# Redesigning a minibinder against 2-hydroxychromene-2-carboxylate isomerase

The target was a bacterial 2-hydroxychromene-2-carboxylate isomerase.

Target sequence: MSKRVEFFFDYVSSYSYLANSQLATLGADEIVYRPMLLGGVLKATGNTPPMQVQARGNYLVRDLQRWADHYQVPFRMNPLFPQNTLKALRLALVAKRAGRFEALHQPMFDAIWVHGRDLSDDAVLLDLVTRAGLDPEQSLQQCAEDSIKAELQANTDEAVSRGAFGAPTLFVNGEMYFGNDRLDFVRAALASR

Starting minibinder sequence: MSEDIKELIELLQEAADSGETSNFISPEHARRQIEKYTNSDDDDDDEAAYFLFLFLYFLFFLP

Folding the sequences together gives this model.
């Protein structure tokens, strides 16, 4: 039986960046990357959350760094958080159709979570797609195509319909796992087939 | 601008003004984003609503 994992993510999610760094260790035969709009998932599944406390925000930044240290990957909290990653996610789909997904995907995550860049900035996106071997102007035009818009929305709607309530969300054999801190369970599910 | 987007912007402005943001979300970045979407002529996009809702969610919590 093919060992397949589906990885629903948004580049705005720092925990998606962390989980992404570990996907190669899961023992999967195939990783199916599913860009989705985290804002759409959160809007569909929840009311406005309760009052923010500064202590929790401070803890989350430290927690992210602890996970990054544990995974031995670079990480820097982006002072421009949160960002509108709509075009970045659409460009991931453009790159996937062009056979250049891997050349764009990791640099996109690195731009926001290692290099402190703004993924809502067209100049940043044009640089990333150029380095991935894509025509920058054509790629941005393709982000406006109905089929690309519809695919991102469909991935978002599918995540919600399958029970996702945040990012990252992984599926193995129809079972949902939420968060980079559940990857040991994902690994076990793939090994037990 | 839709009434849903106007309400989201108002909630974001109130949160930013209260000083309840943290080092997780920069108050200066929050104010710049609110201004960007308040002054946008291009405000009927569902995707803008998704981003503004995401922003409000992170001002209160990330699960």
């Amino acid at each position: 039986m093919s060992k397949r994992v589906e990885f629903f993510f948004d580049y705005v999610s720092s925990y998606s960046y962390l989980a992404n760094s570990q996907l190669a260790t899961l023992g999967a035969d195939e990783i199916v990357y599913r860009p989705m709009l985290l804002g759409g998932v959160l809007k569909a599944t929840g009311n406005t959350p309760p009052m923010q406390v500064q202590a929790r925000g401070n803890y989350l930044v430290r927690d992210l760094q602890r996970w990054a240290d544990h995974y031995q990957v670079p990480f820097r909290m982006n002072p421009l958080f949160p960002q509108n990653t709509l075009k970045a996610l659409r460009l991931a789909l453009v790159a996937k159709r062009a056979g250049r997904f891997e050349a764009l995907h990791q640099p996109m995550f690195d731009a926001i979570w290692v290099h402190g860049r703004d993924l809502s900035d067209d100049a940043v996106l044009l640089d990333l797609v150029t380095r991935a071997g894509l025509d920058p102007e054509q790629s941005l035009q393709q982000c406006a195509e109905d089929s690309i818009k519809a695919e991102l929305q469909a991935n978002t709607d599918e995540a919600v319909s399958r029970g996702a309530f945040g990012a990252p969300t992984l599926f193995v054999n129809g079972e949902m796992y939420f968060g980079n801190d559940r990857l040991d369970f994902v690994r076990a599910a793939l090994a037990s087939r | 601008m839709s009434e849903d987007i106007k309400e989201l912007i108002e909630l974001l402005q109130e949160a930013a003004d209260s000083g309840e943001t943290s080092n997780f979300i920069s108050p200066e970045h929050a104010r710049r984003q609110i201004e960007k979407y308040t002054n946008s002529d291009d405000d009927d996009d569902d995707e803008a609503a998704y981003f503004l809702f995401l922003f409000l969610y992170f001002l209160f919590f990330l699960p």

All structures and changes in binding described here came from computational prediction, and none was measured.

## Design 1

If tested, Y50->I + F61->H would be expected to come out ahead of the starting design. Both positions lay in the binder's third helix. Y50 had rested against target L37, G40 and K43 and hydrogen-bonded to Q153, whereas isoleucine settled against L37 and G39. H61 kept target P50 but let go of P49. Glycines leave the target's backbone exposed, so a compact hydrophobic side chain may have fitted well at position 50, although either substitution could have produced the gain. Both were carried forward.

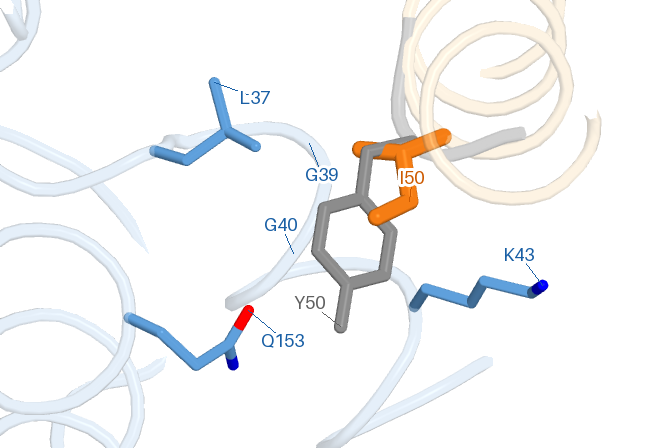
Y50->I beside target L37, G39, G40, K43 and Q153, with the old side chain in gray, the new one in orange and target residues in blue. Only one of the repeated predictions is pictured each time, with dashes for its possible hydrogen bonds; the text follows the consensus of the predictions, so the two can differ.

## Design 2

Following D4->E + F24->Y + F53->Y, predicted binding to the target was enhanced. In the first helix, D4 had lacked a steady partner, while glutamate, one carbon longer, reached target K43 to form a salt bridge. The tyrosines kept their predecessors' contacts: loop residue Y24 with target G57, L60, V61, M77 and F81, and third-helix Y53 with target L42 and K43. Binder H61 slipped off target P50. The salt bridge was a plausible but unproven source of the gain, and all three substitutions were kept.

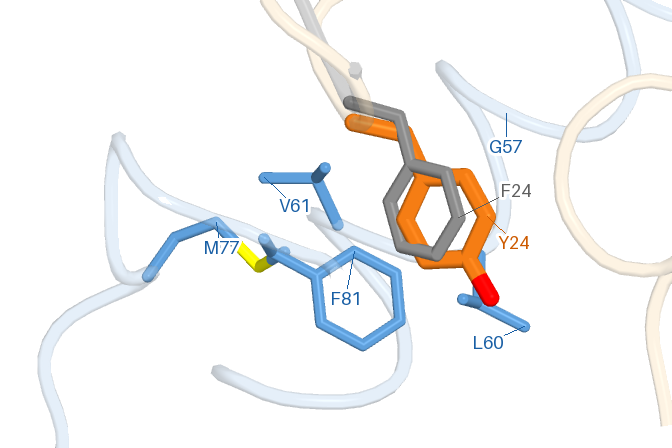
F24->Y among target G57, L60, V61, M77 and F81.

## Design 3

With F55->L + F58->Y + L62->G, the modelled complex seemed about as tightly bound as the best design so far. In the third helix, L55 still touched target P82, and Y58 held target F81 and P82 but lost L38. In the tail, G62 exchanged contacts with target R56, G57 and L60 for a backbone hydrogen bond to Q52, while binder P63 picked up target L60. Gains and losses may have cancelled, and the substitutions were not kept.

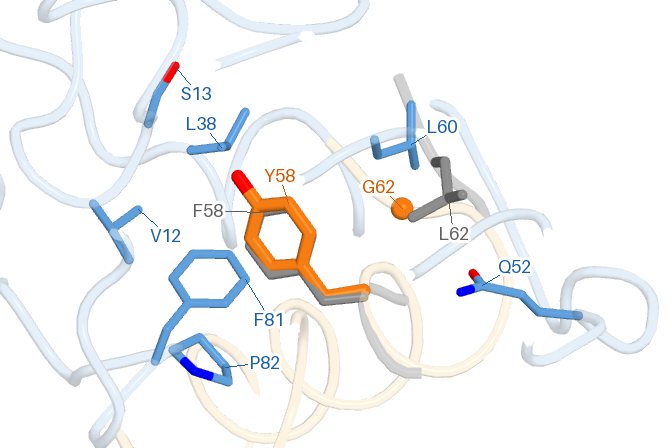
F58->Y + L62->G with target L38, Q52, L60, F81 and P82.

## Design 4

According to the prediction, the H29->Y + F51->Y + H61->Y variant bound worse than the best design so far. H29, in the second helix, had hydrogen-bonded to the backbone of target L80 and P82; the longer tyrosine bonded to D118 instead. The binder shifted, Y51 and Y61 made no lasting contact, and binder Y37 lost its hydrogen bond to target N84. Histidine may have helped position the binder on this target loop, though the shift could not be traced to one substitution.

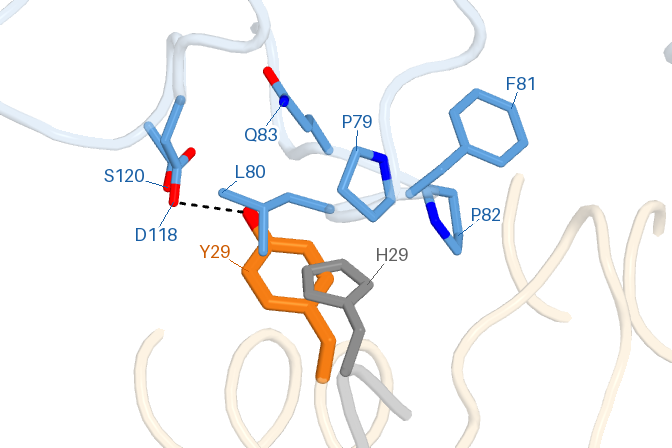
H29->Y near target L80, F81, P82 and D118.

## Design 5

Think of E47->F + I50->V + Y53->W as a predicted downgrade to binding. E47, in the third helix, had lain against target L86 and formed a salt bridge with R90. Phenylalanine touched target L37 and L86 but had no charge to offer. V50 traded target L37 for G40, and W53 spread onto target G46, T48 and P49. The broader aromatic surface apparently failed to make up for what was lost.

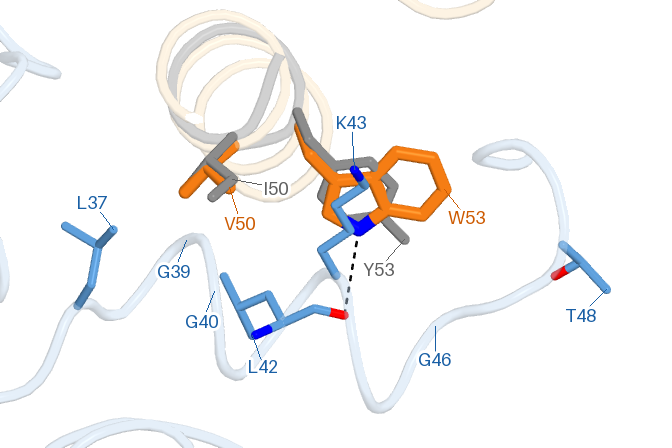
I50->V + Y53->W with target L37, G39, G40, L42, K43, G46 and T48.

## Design 6

Against the target, the Y24->F + S26->T form was predicted to perform worse than the best design so far. F24 had the same partners as Y24, and loop position 26 only grazed target P79 either way. The losses appeared elsewhere: binder I25 left target F81, binder I50 left target L37, and binder H29 lost its bond to the target L80 backbone. A small rearrangement of the loop may have spread outward, but the substituted residues' own contacts did not explain the decline.

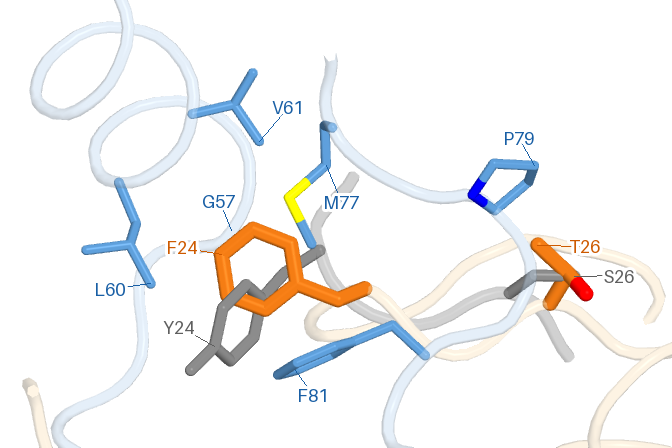
Y24->F + S26->T with target G57, L60, V61, M77, P79 and F81.

## Design 7

If tested, I25->T + Y57->E would be expected to fall far behind the best design so far. Loop residue I25 had nestled against target F81 and P82, while threonine offered only a hydrogen bond to the F81 backbone. In the third helix, Y57 had covered target L42, N47 and P49, but glutamate retained only L42. Both substitutions placed polar groups on largely nonpolar surfaces, where shedding water probably cost more than the new bond returned.

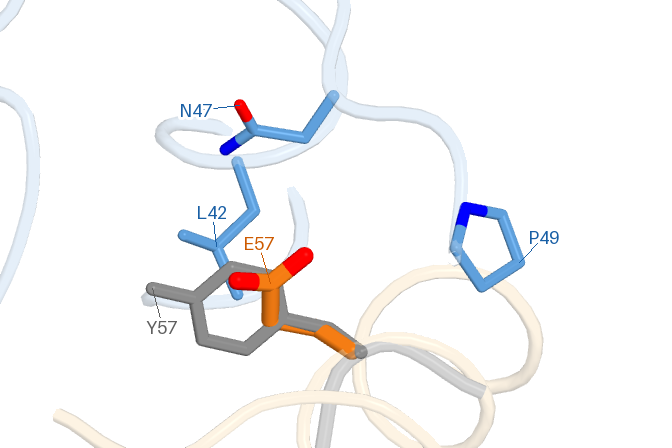
Y57->E beside target L42, N47 and P49.

## Design 8

Following N23->H + E47->Y + F51->Q, predicted binding was greatly reduced. Loop residue N23 had hydrogen-bonded to target N58, E47 had paired with target R90, and F51 had lain across target P82, Q83 and N84. The new binder could not be placed reliably, so its contacts could not be interpreted. Disturbing three separate attachment points at once may have been too much.

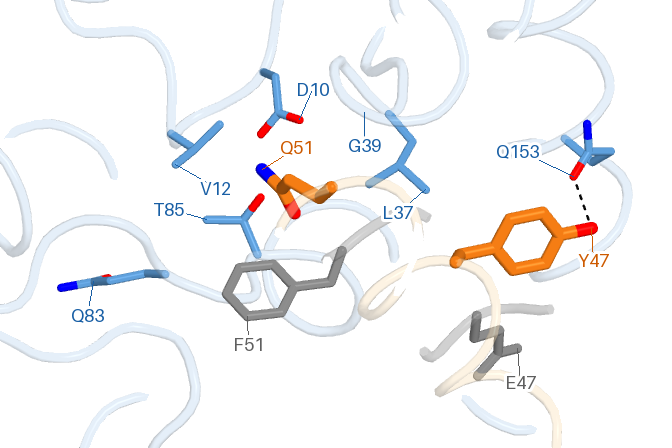
E47->Y + F51->Q with target V12, L37, G39, Q83, T85 and Q153.

## Design 9

With S22->P + L54->Q + F55->L, the computed complex seemed roughly as tight as the best design so far. Loop position 22 moved from target G57 to Q52, and L55 stayed on target P82. In the third helix, Q54 gave up target V12 and L38 but remained against G39 and hydrogen-bonded to its backbone. New hydrogen bonds from binder E20 to target Q54 and from binder Y53 to target N47 may also have offset the lost hydrophobic contact. Design 2 remained the best design so far.

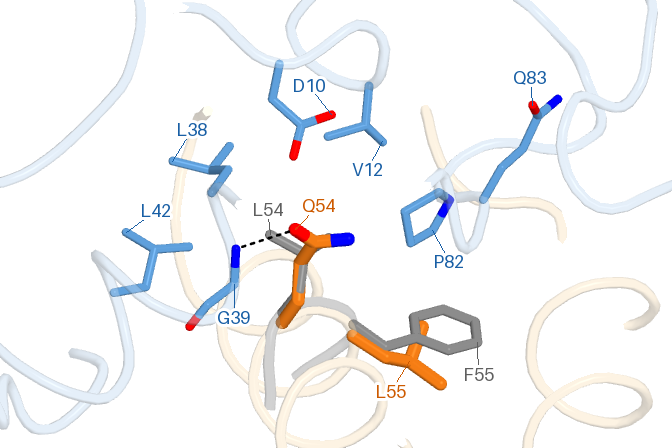
L54->Q + F55->L near target V12, L38, G39 and P82.

## Design 10

According to the prediction, the F51->E + F60->N variant bound far worse than the best design so far. Where the F51 ring had covered target P82, Q83 and N84, glutamate merely brushed N84, and binder F58 also came off target P82. Late in the third helix, N60 left target V53 for P50 and M51, adding a backbone hydrogen bond to R56. Replacing a broad ring with a charge at position 51 looked like the more costly change, though it was not tested alone.

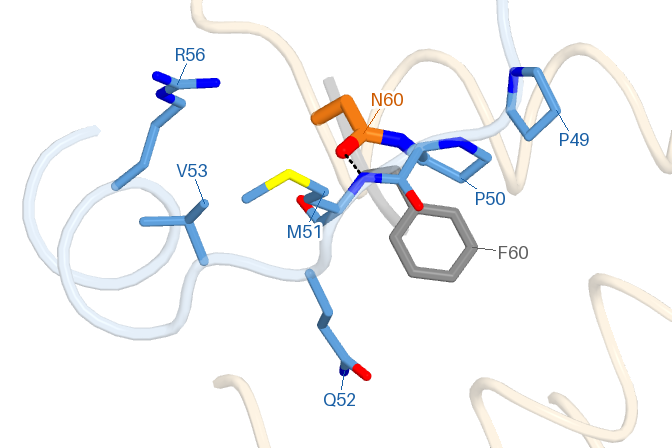
F60->N beside target P50, M51, V53 and R56.

## Design 11

E4->D + Y57->H + F58->L amounted to a downgrade in predicted binding. Each side chain became smaller, and each lost something. D4 no longer bridged to target K43, H57 kept target L42 without N47 or P49, and L58 kept target F81 and P82 without L38. Because Design 3 had tolerated losing that L38 contact, the shorter reach at positions 4 and 57 was the likelier explanation.

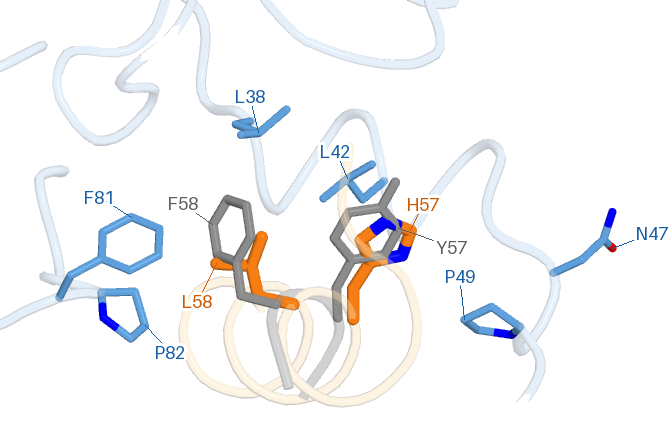
Y57->H + F58->L with target L38, L42, N47, P49, F81 and P82.

## Design 12

Against the target, the S22->A + L54->V + F60->Y form was computed to perform far worse than the best design so far. A22 lost target G57, Y60 moved from target V53 to P49, and V54 reached target V12 but neither L38 nor G39. The binder's E47 salt bridge, one H29 hydrogen bond and the F58 contact with target P82 also disappeared. Valine is shorter and less suited to helices than leucine or glutamine, both of which had reached G39, so it may have contributed to this wider loosening.

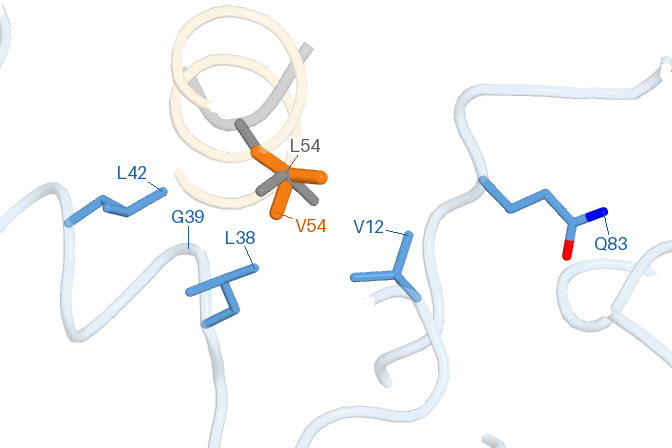
L54->V near target V12, L38 and G39.

## Design 13

If tested, F51->Y + F58->N would be expected to come out about level with the best design so far. Y51 preserved the contacts with target P82, Q83 and N84 and added a hydrogen bond to the P82 backbone. N58 held only target F81, and binder L54 lost target G39. Tyrosine could evidently fit at position 51, suggesting that its detachment in Design 4 depended on the accompanying substitutions. Neither change was kept.

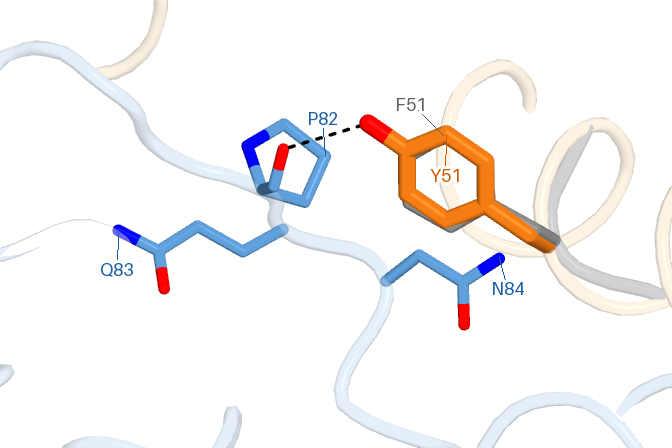
F51->Y against target P82, Q83 and N84.

## Design 14

Following S22->P + D41->S + L59->I, modelled binding was enhanced. P22 gave up the serine's contact with target G57, while loop position 41 and third-helix position 59 had no steady target partner before or after. The contacts therefore did not explain the gain. Proline may have stiffened its loop, although the same substitution had been part of the neutral Design 9. This became the best design so far.

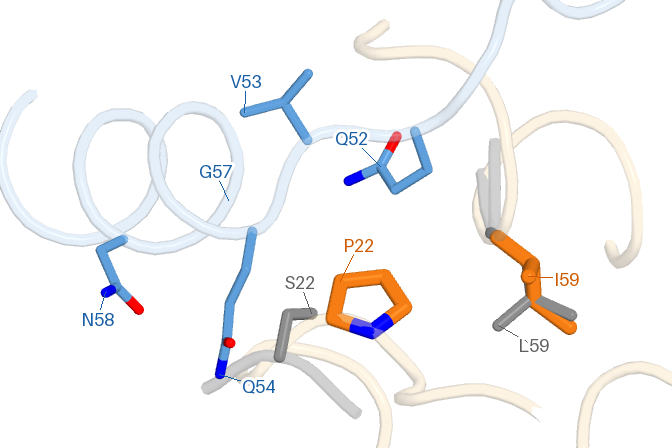
S22->P + L59->I with target Q52, V53, Q54, G57 and N58.

## Design 15

With I25->M + I50->F + F55->Q, the predicted complex seemed much more loosely bound than the best design so far. M25 kept target P82 but lost F81. F50 added target G40 and K43 to L37 and G39, recalling the original tyrosine, and Q55 stayed on target P82 with a polar side chain. Flexibility at 25, bulk at 50 or polarity at 55 could each have hurt; touching more residues did not guarantee a better fit.

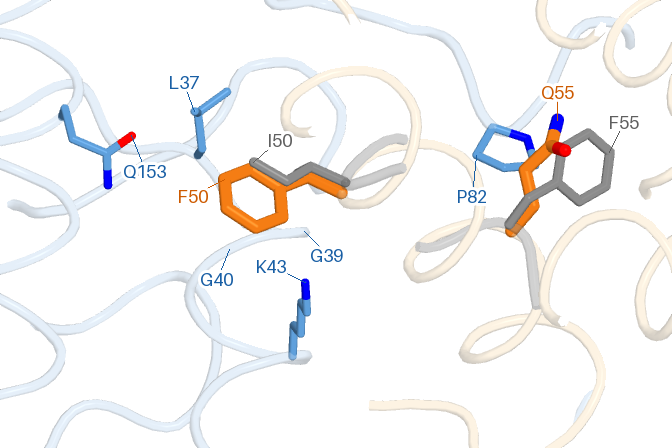
I50->F + F55->Q with target L37, G39, G40, K43 and P82.

## Design 16

According to the prediction, the T21->L + L62->G variant bound better than the best design so far. Loop position 21 went from no steady contact to grazing target Q54, and G62 left target R56 to brush G57 and L60. Elsewhere, binder E20 gained a backbone hydrogen bond to target Q54, and binder Y24 and P63 reached target N58 and V61, respectively. Binder L54 lost target V12, and binder F58 lost target L38. The benefit may have been indirect, perhaps with glycine letting the tail settle. Both substitutions were carried forward.

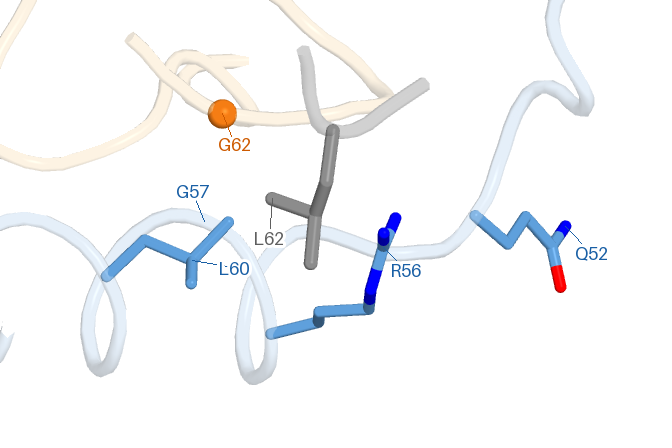
L62->G near target Q52, R56, G57 and L60.

## Design 17

Think of E4->N + E47->L + F51->R as a major downgrade to predicted binding. N4 lost the salt bridge to target K43, and L47 kept target L86 but lost the bridge to R90. R51 touched target N84 without covering P82 or Q83. Binder Y37 also lost its hydrogen bond, and binder Y53 came off target L42 and P49. Removing two charge pairs and an aromatic anchor probably compounded the damage.

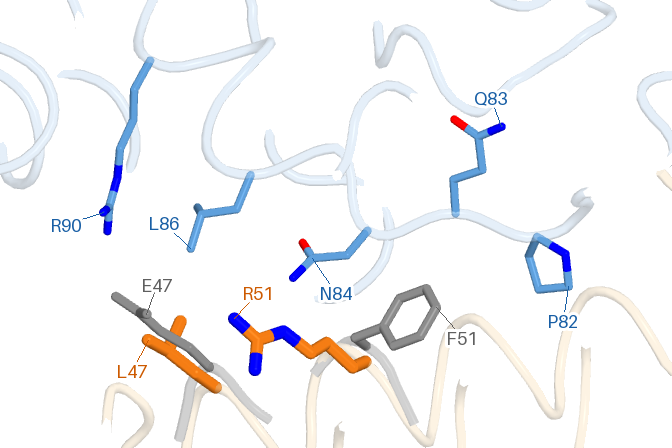
E47->L + F51->R beside target P82, Q83, N84, L86 and R90.

## Design 18

Against the target, the E47->K + F55->L form was predicted to perform worse than the best design so far. K47 still lay against target L86 and gained a hydrogen bond to Q153, but it put a positive charge beside R90. L55 kept target P82, while binder Y24 and Y53 lost target N58 and P49, respectively. Since F55->L had appeared in two neutral designs, charge repulsion was the more likely cause.

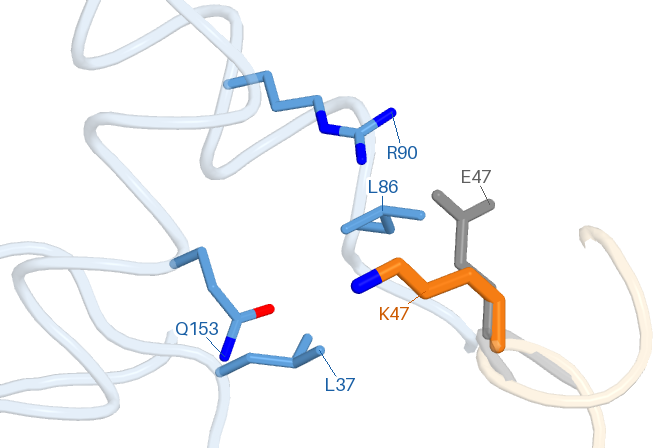
E47->K with target L37, L86, R90 and Q153.

## The best design and what this target wants

Design 16 was the best overall, with far better predicted binding than the start and a confidently modelled interface. It carried D4->E + T21->L + S22->P + F24->Y + D41->S + Y50->I + F53->Y + L59->I + F61->H + L62->G.

Final sequence: MSEEIKELIELLQEAADSGELPNYISPEHARRQIEKYTNSSDDDDDEAAIFLYLFLYFIFHGP

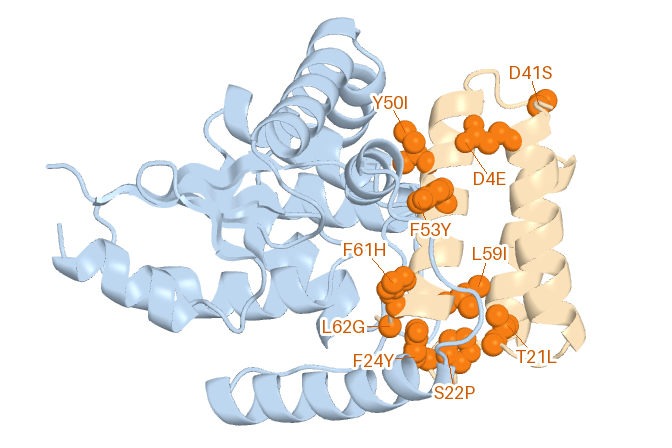
The whole final complex, with the target in pale blue, the binder in pale orange and side chains that differ from the start as orange spheres.

Because substitutions always came in groups, the preferences at single positions remained inferences. The predictions favored a largely hydrophobic third helix, with an aromatic ring at binder position 51 over target P82 to N84, isoleucine at 50 against target L37 and G39, and tyrosines at 53 and 57 around target L42. They also favored glutamates at 4 and 47, paired with target K43 and R90. Along the target loop from M77 to P82, they preferred tyrosine at binder position 24, isoleucine at 25 and a backbone-bonding histidine at 29.

Other binder positions allowed more freedom: 54 accepted leucine or glutamine, 55 phenylalanine or leucine, and 58 phenylalanine, tyrosine or even asparagine. Proline at 22 and glycine at 62 each accompanied one gain and one neutral result.

The predictions disfavored designs with a charged or nonaromatic polar residue at 51, no negative charge at 47, shorter side chains at 4 or 57, threonine or methionine at 25, or valine at 54. Extra bulk or a new hydrogen bond generally did not rescue a design that had given up a salt bridge or a well-placed hydrophobic anchor.